The starting design was a helical minibinder of 76 residues, set against tRNA 2-thiouridine synthesizing protein A from Actinomycetota. All structures and outcomes described here were computed, and none was measured in an experiment.

Target sequence, possibly one domain of the protein: MNVELDCRGLLCPLPVIKLAKTLPTVAIGDTVTVLADDPAAATDIPAWCRMRTQDLVSATQNQYVVQRLS

Starting binder sequence: DKEVRKLIKKFKRLLKKYIKEAKKYFSDRKAKDVKYILRRMLKFLEELEENANDKEFTEEVLTEIAEFIEDLFNNQ

Folding the sequences together gives this model.
């Protein structure tokens, strides 16, 4: 299952905060796709994934797919 | 306004404390990422304090930040 989280137009760190709130609402193994156009998201989202030990499955221009591991 | 600005300052002090103490709660590797995210939040709050013209938005963001911090430091 995948949930889309539209954070376009939000300044960092708001996309990371919203991701942190959303990821626990999906089952382990499910994904959240974060749409974020603030360039800092390319650093913030991977840092959060490392910090919380979640998997950053894909990171493309303005799109980050995060898989819940715990 | 003044109450909102006071609350923002309280959160800035809290963030500064946790940035200083991150290595107490996390391994050196994770503490680096924790400090990075908290510094981003601190910078965001500084900008919000200067442009605090939306009370409802500010209170919502502060609530989300409080939940983020609580979850991070109570569940490490």
């Amino acid at each position: 299952m995948n949930v889309e989280l539209d954070c376009r137009g939000l300044l960092c760190p708001l996309p990371v905060i919203k991701l942190a709130k959303t990821l626990p609402t999906v089952a382990i193994g499910d994904t959240v796709t974060v749409l974020a156009d603030d360039p800092a998201a390319a650093t913030d989202i991977p840092a959060w994934c490392r910090m919380r030990t979640q998997d950053l499955v894909s990171a493309t221009q303005n799109q980050y797919v995060v898989q819940r591991l715990s | 306004d003044k109450e909102v600005r006071k609350l923002i300052k309280k959160f800035k002090r809290l963030l500064k404390k946790y940035i200083k103490e991150a290595k107490k709660y996390f391994s050196d590797r994770k503490a680096k990422d924790v400090k990075y995210i908290l510094r981003r939040m601190l910078k965001f709050l500084e900008e919000l304090e200067e442009n605090a013209n939306d009370k409802e938005f500010t209170e919502e963001v502060l609530t989300e930040i409080a939940e983020f911090i609580e979850d991070l430091f109570n569940n490490q």

The binder lay against the target with its second and third helices. Its Val34, Met41, Phe44, Val61, Phe68 and Leu72 covered a largely nonpolar surface that included the target's Pro13, Leu14, Ile17 and Met51. Around this patch, binder Asp33, Arg40 and Asp71 formed salt bridges with target Arg50, Asp44 and Arg52, respectively. Each trial made substitutions in the template, the best design so far, and was compared with it.

Trial 1 altered the binder by changing aspartate 33 to isoleucine and leucine 72 to tryptophan. Its predicted grip was greatly loosened. Asp33, on the second helix, had paired with the target's Arg50, while Leu72, on the third, had rested on Met51. The variant could not be placed reliably, so the lost charge, the bulky indole or both may have been responsible.

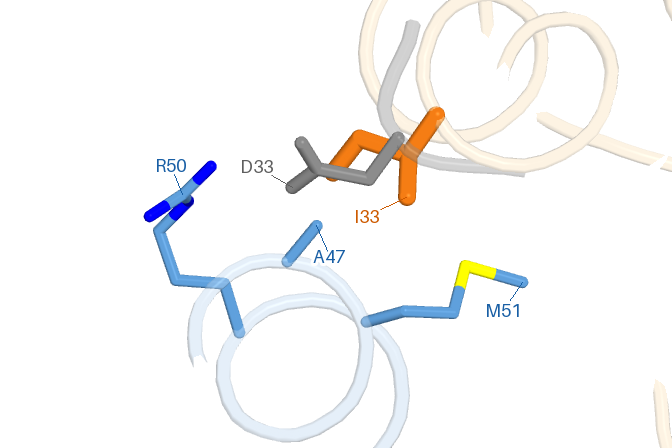
Aspartate 33 to isoleucine near target Ala47, Arg50 and Met51, with the old side chain gray, the new one orange and target residues blue. These views use one predicted model apiece and draw its polar contacts as dashes; the description keeps to bonds found in a majority of the models.

With phenylalanine 44 changed to histidine in trial 2, predicted binding appeared sharply diminished. This second-helix phenylalanine had covered the target's Pro13 and Leu14, and no dependable arrangement emerged without it. Those nonpolar side chains probably offered little to histidine's polar ring.

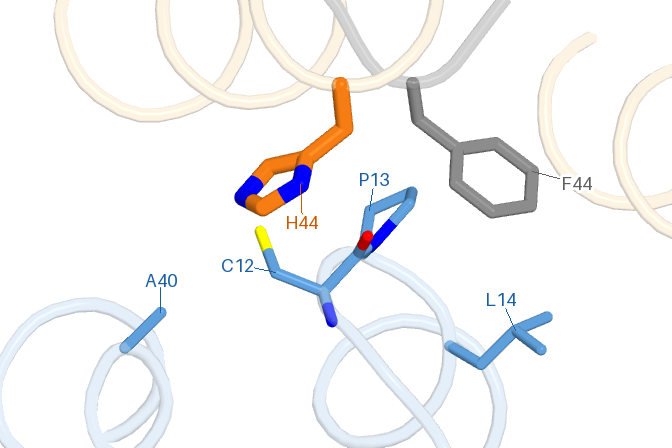
Phenylalanine 44 to histidine, beside target Pro13 and Leu14.

Trial 3, phenylalanine 44 to leucine, made the binder hold the target about as well in the prediction, and the template was retained. Leucine reached the same Pro13 and Leu14, while a few contacts formed elsewhere, including a salt bridge from binder Glu60 to target Lys18. The position seemed to need nonpolar character more than an aromatic ring.

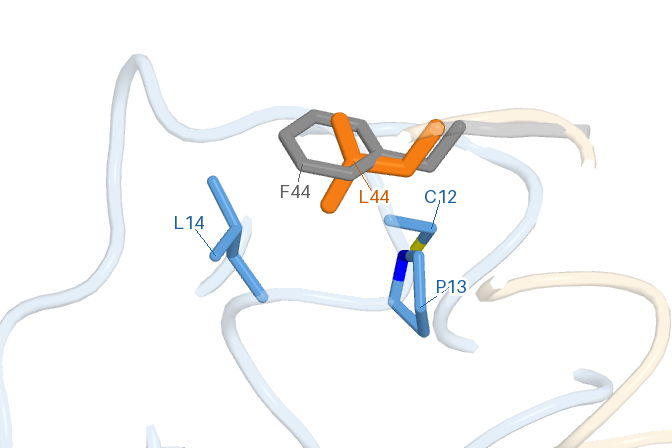
Phenylalanine 44 to leucine, beside target Pro13 and Leu14.

Trial 4 changed methionine 41 to phenylalanine and leucine 72 to lysine. The modelled grip became far weaker. Met41, on the second helix, had lain against target Pro13 and Ile17, and the variant had no convincing bound position. A rigid ring may have crowded that spot, or lysine's charge may have suited the target's Met51 and nearby Arg52 poorly.

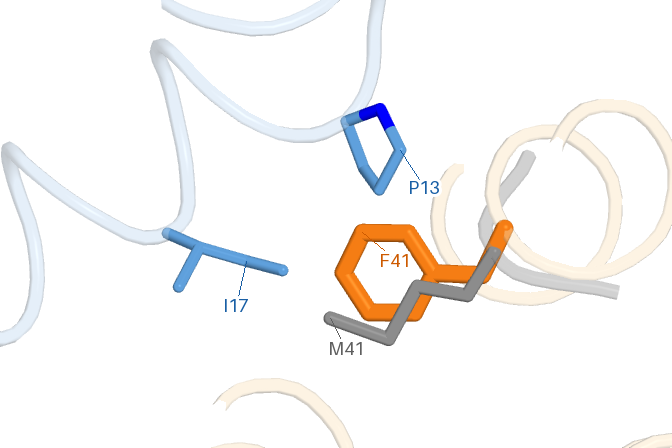
Methionine 41 to phenylalanine, near target Pro13 and Ile17.

In trial 5, with isoleucine 37 changed to leucine and arginine 40 to tyrosine, computed binding appeared essentially unaffected. On the second helix, Leu37 extended its reach from target Asp44 to Ala47 and Trp48. Tyr40 lay against Ala40, Thr43 and Asp44 but gave up the salt bridge, and binder Lys30 and Tyr36 lost hydrogen bonds. Better packing may have offset the polar losses. Neither substitution was kept.

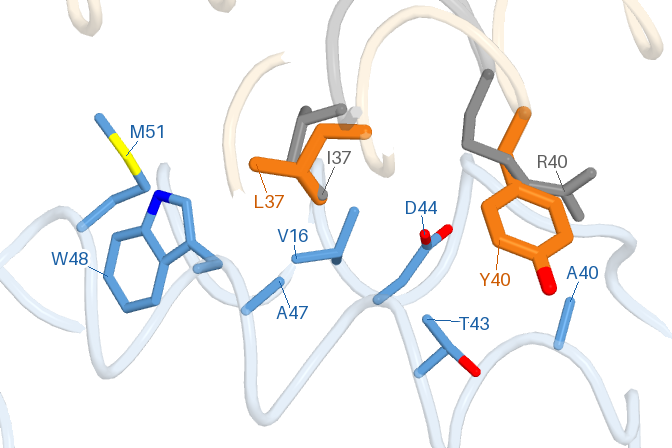
Isoleucine 37 to leucine and arginine 40 to tyrosine, around target Ala40, Asp44, Ala47 and Trp48.

Trial 6, glutamate 60 to leucine, was predicted to make the design bind worse. This third-helix glutamate had only grazed the target's Lys18, and leucine found no lasting partner. Binder Glu64 also lost its salt bridge to Lys18, and Val61 slipped off target Leu14. An acidic residue may have helped hold this stretch near the lysine.

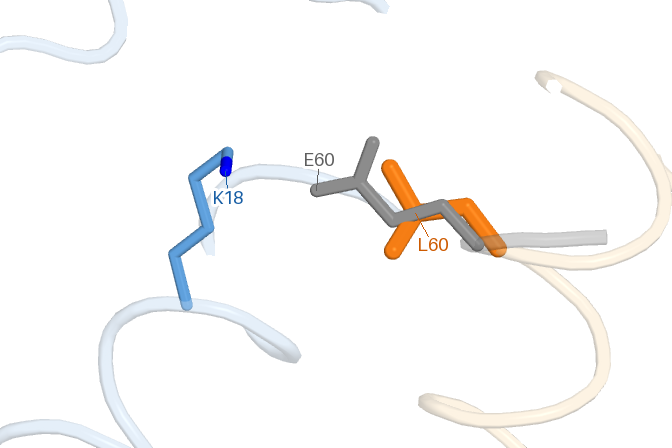
Glutamate 60 to leucine, near target Lys18.

Trial 7 changed lysine 55 to valine, which left the expected grip much as it was. Neither side chain made steady contact with the target from this point on the third helix, and the template stayed the same.

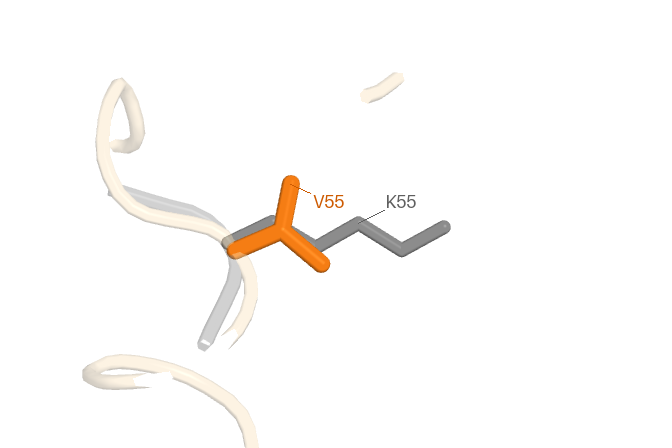
Lysine 55 to valine, with no target residue close enough to be drawn.

With lysine 30 changed to arginine in trial 8, modelled binding appeared diminished. From the second helix, the lysine had donated a hydrogen bond to target Thr53, whereas arginine merely brushed Met51. The charge was preserved, so the length or shape of the side chain probably mattered.

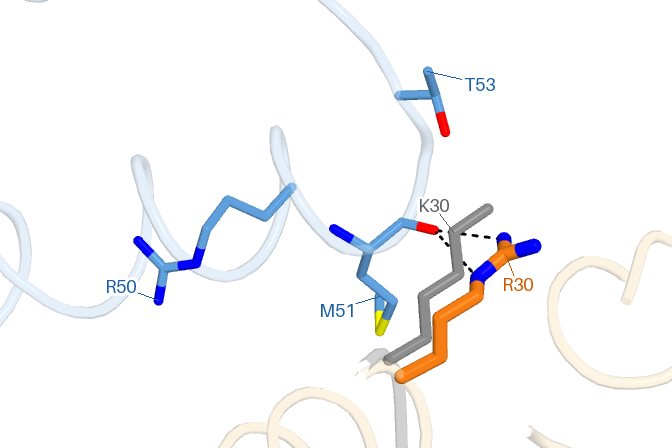
Lysine 30 to arginine, near target Met51 and Thr53.

Trial 9 combined tyrosine 36 to valine with glutamate 64 to aspartate, and the pair improved predicted binding. On the second helix, valine gave up tyrosine's hydrogen bond to target Asp44 and most of its packing, but binder Arg40 now reached target Cys12, Pro13 and Ala40. On the third, the shorter Asp64 lost the salt bridge to Lys18, kept the one to Lys21 and settled against Ile17, while binder Val61 drew back from Leu14. Smaller side chains may have allowed a closer fit, though neither substitution could be credited alone. Both entered the template.

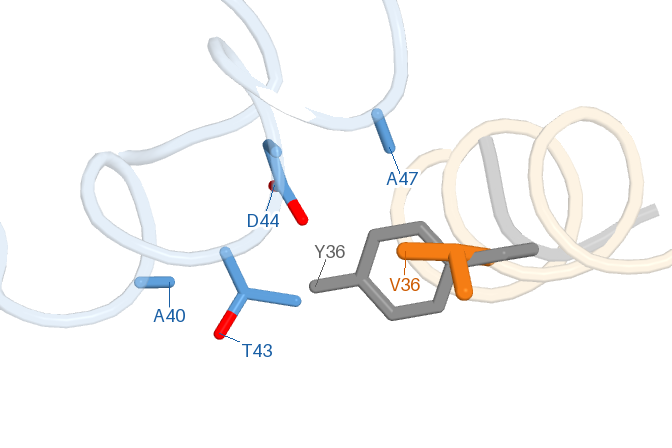
Tyrosine 36 to valine, near target Thr43, Asp44 and Ala47.

Trial 10 changed valine 61 to glutamine, and the computed grip loosened. Both residues made only glancing contact with target Leu14, so the contacts did not explain the loss.

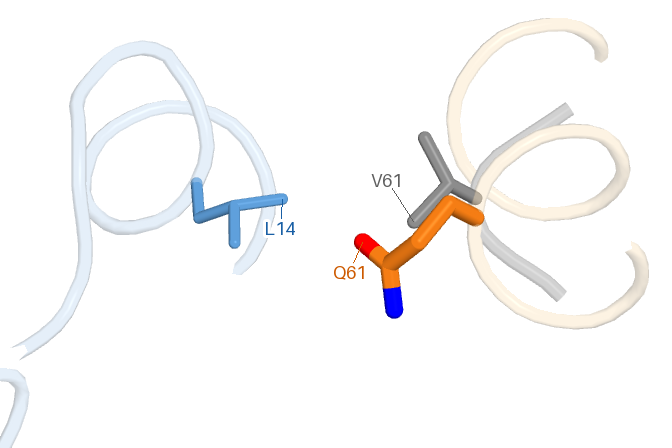
Valine 61 to glutamine, near target Leu14.

In trial 11, with isoleucine 37 changed to valine and aspartate 71 to asparagine, predicted binding appeared little changed. Ile37 had been touching target Val16, Asp44 and Met51, which the smaller valine only skimmed. On the third helix, neutral Asn71 gave up the salt bridge to Arg52. Those interactions seemed dispensable in this setting, but the pair offered no advantage and was dropped.

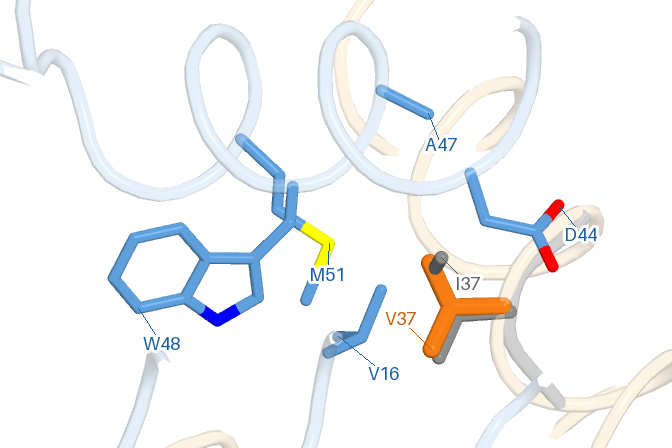
Isoleucine 37 to valine, among target Val16, Asp44, Trp48 and Met51.

Trial 12, leucine 72 to isoleucine, made no real difference to expected binding. Isoleucine stayed on target Met51 and also touched Arg52, suggesting that a similar aliphatic side chain could do the same job. The template kept its leucine.

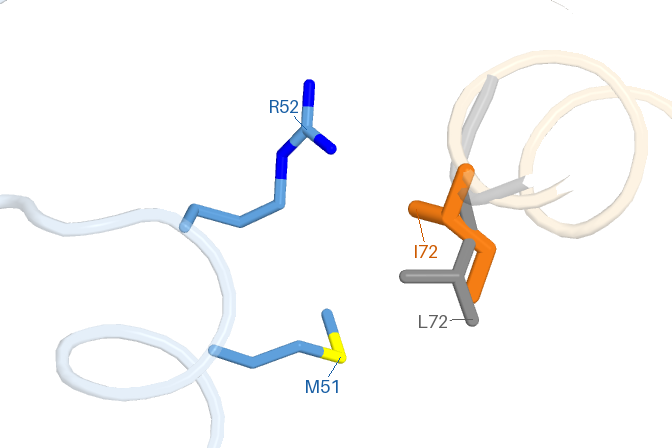
Leucine 72 to isoleucine, beside target Met51 and Arg52.

Trial 13 changed leucine 48 to alanine and asparagine 75 to histidine. The predicted grip loosened greatly. Position 48, on the second helix, had no steady target contact in either form, and position 75, at the end of the third, only grazed target Arg52 before and after. The interface offered no clear explanation, although removing a leucine could have weakened the binder's own core.

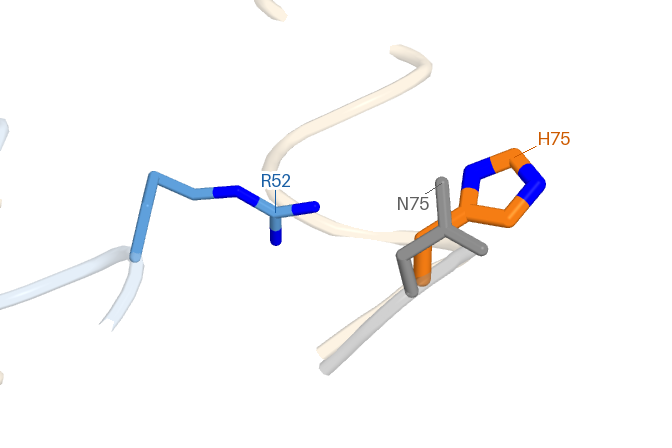
Asparagine 75 to histidine, near target Arg52.

With isoleucine 37 changed to histidine in trial 14, computed binding appeared much diminished. Histidine left target Val16 and Met51 and formed hydrogen bonds to Asp44 and the backbone of Trp48, while binder Met41 lost contact with Ile17. The new bonds probably did not repay the cost of burying a polar ring where aliphatic side chains had been accepted.

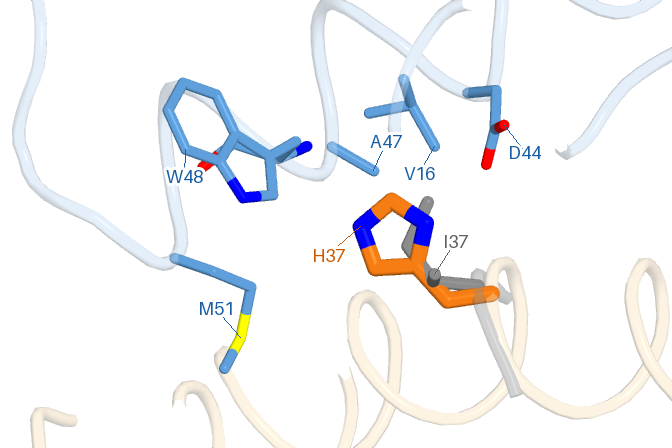
Isoleucine 37 to histidine, among target Asp44, Ala47 and Trp48.

Trial 15, isoleucine 37 to leucine alone, made the design bind better in the prediction. Leucine traded target Val16 and Met51 for Ala47 and Trp48 while staying against Asp44. Elsewhere, the binder's loop residue Phe26 met Met51, and Leu72 and Asn75 closed on Arg52. Leucine's different branching apparently seated the helices better without burying a polar group. In trial 5, the accompanying loss of Arg40 or the different template may have masked this benefit. Leu37 was carried forward.

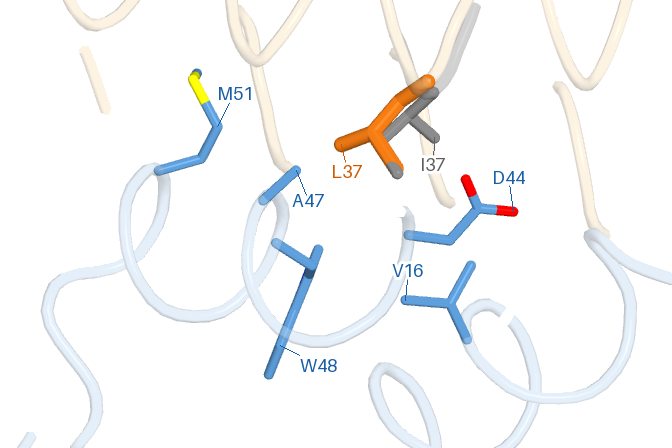
Isoleucine 37 to leucine, among target Val16, Asp44, Ala47, Trp48 and Met51.

Trial 16 changed leucine 72 to phenylalanine, which loosened the modelled grip. The ring kept contact with target Met51 but not Arg52. Although binder Asp71 gained a backbone hydrogen bond with Arg52, Phe26 and Asp33 came away from Met51, and Met41 from Ile17. The larger side chain seemed to disturb its neighbors' packing.

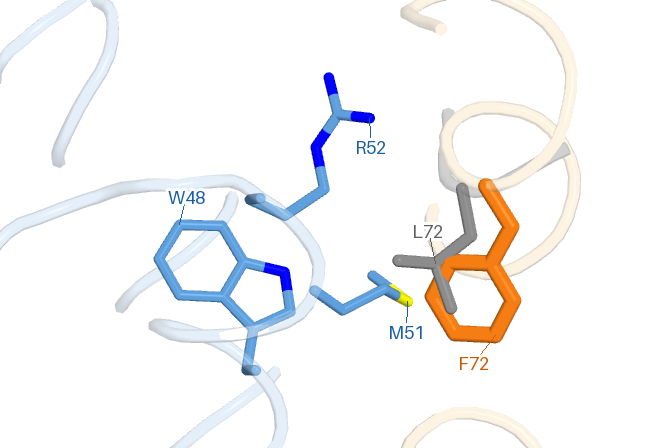
Leucine 72 to phenylalanine, near target Trp48, Met51 and Arg52.

In trial 17, with methionine 41 changed to alanine and asparagine 75 to histidine, predicted binding appeared about the same, and the template stood. Alanine lost target Ile17 and scarcely reached Pro13, while His75 added a hydrogen bond to Arg52, so the effects may have cancelled. Histidine's acceptance here also pointed toward the loss of binder Leu48 as the problem in trial 13, though the template and partner substitution differed.

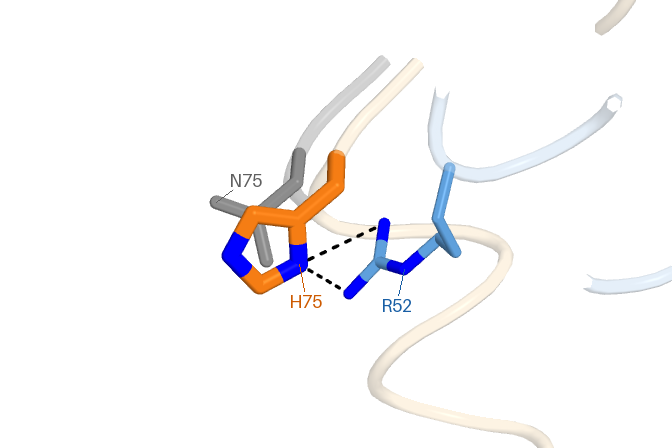
Asparagine 75 to histidine, beside target Arg52.

Trial 18 paired arginine 40 to glutamine with valine 61 to alanine, and the design was computed to bind worse. Glutamine still touched target Asp44 but lost the salt bridge and the packing on Cys12, Pro13 and Ala40. Alanine gave up a faint contact with Leu14. The arginine looked the greater loss, but replacing Val61 had hurt before, so either could have contributed.

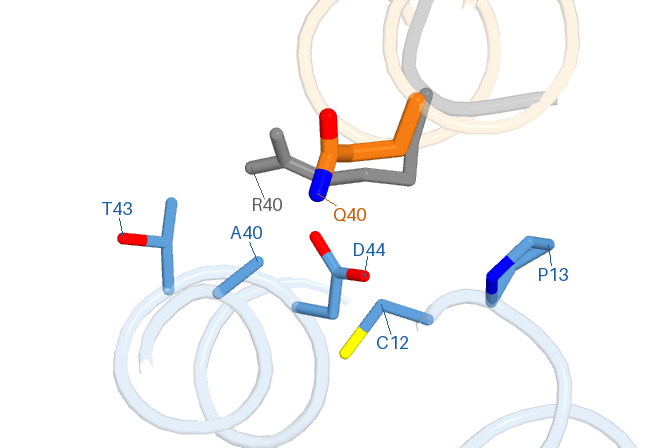
Arginine 40 to glutamine, near target Cys12, Pro13, Ala40 and Asp44.

The best design overall came from trial 15 and carried tyrosine 36 to valine, isoleucine 37 to leucine and glutamate 64 to aspartate. It was predicted to bind far better than the starting design, with a confidently modelled interface.

Final binder sequence: DKEVRKLIKKFKRLLKKYIKEAKKYFSDRKAKDVKVLLRRMLKFLEELEENANDKEFTEEVLTDIAEFIEDLFNNQ

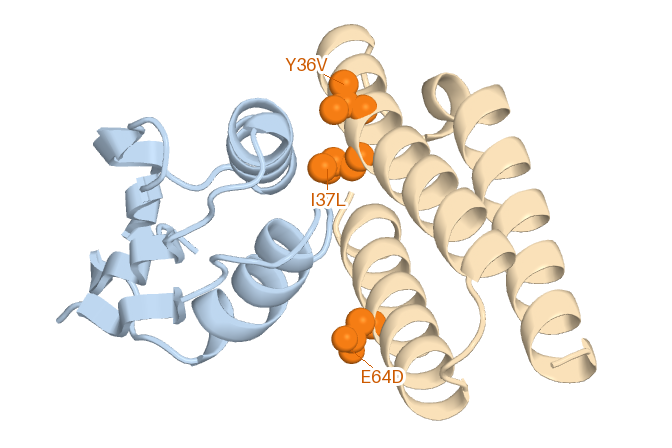
The final complex, with the target pale blue, the binder pale orange and the side chains that differ from the start as orange spheres.

Taken together, the predictions favored well-fitted nonpolar side chains at the center of the interface: leucine at binder position 37 against target Ala47 and Trp48, phenylalanine or leucine at 44 over Pro13 and Leu14, and leucine or isoleucine at 72 on Met51. Binder Phe26 and Val34 also covered Met51, and Phe68 spanned Val16, Ile17, Ala20 and Trp48, though none of these was varied. Around that center, the favored design had Lys30 as a hydrogen bond donor, Arg40 opposite target Asp44, Asp33 opposite Arg50, and the jointly introduced Val36 and Asp64, the latter paired with Lys21. Binder Met41 and Asp71 seemed more negotiable, each having been replaced in a pair with little net effect.

The predictions argued against histidine at binder positions 37 and 44, an aromatic ring at 72, arginine at 30, leucine at 60 and glutamine at 61, and they suggested caution about trimming Leu48. They favored a snug nonpolar fit bordered by matching charges over added bulk or extra hydrogen bonds in the center.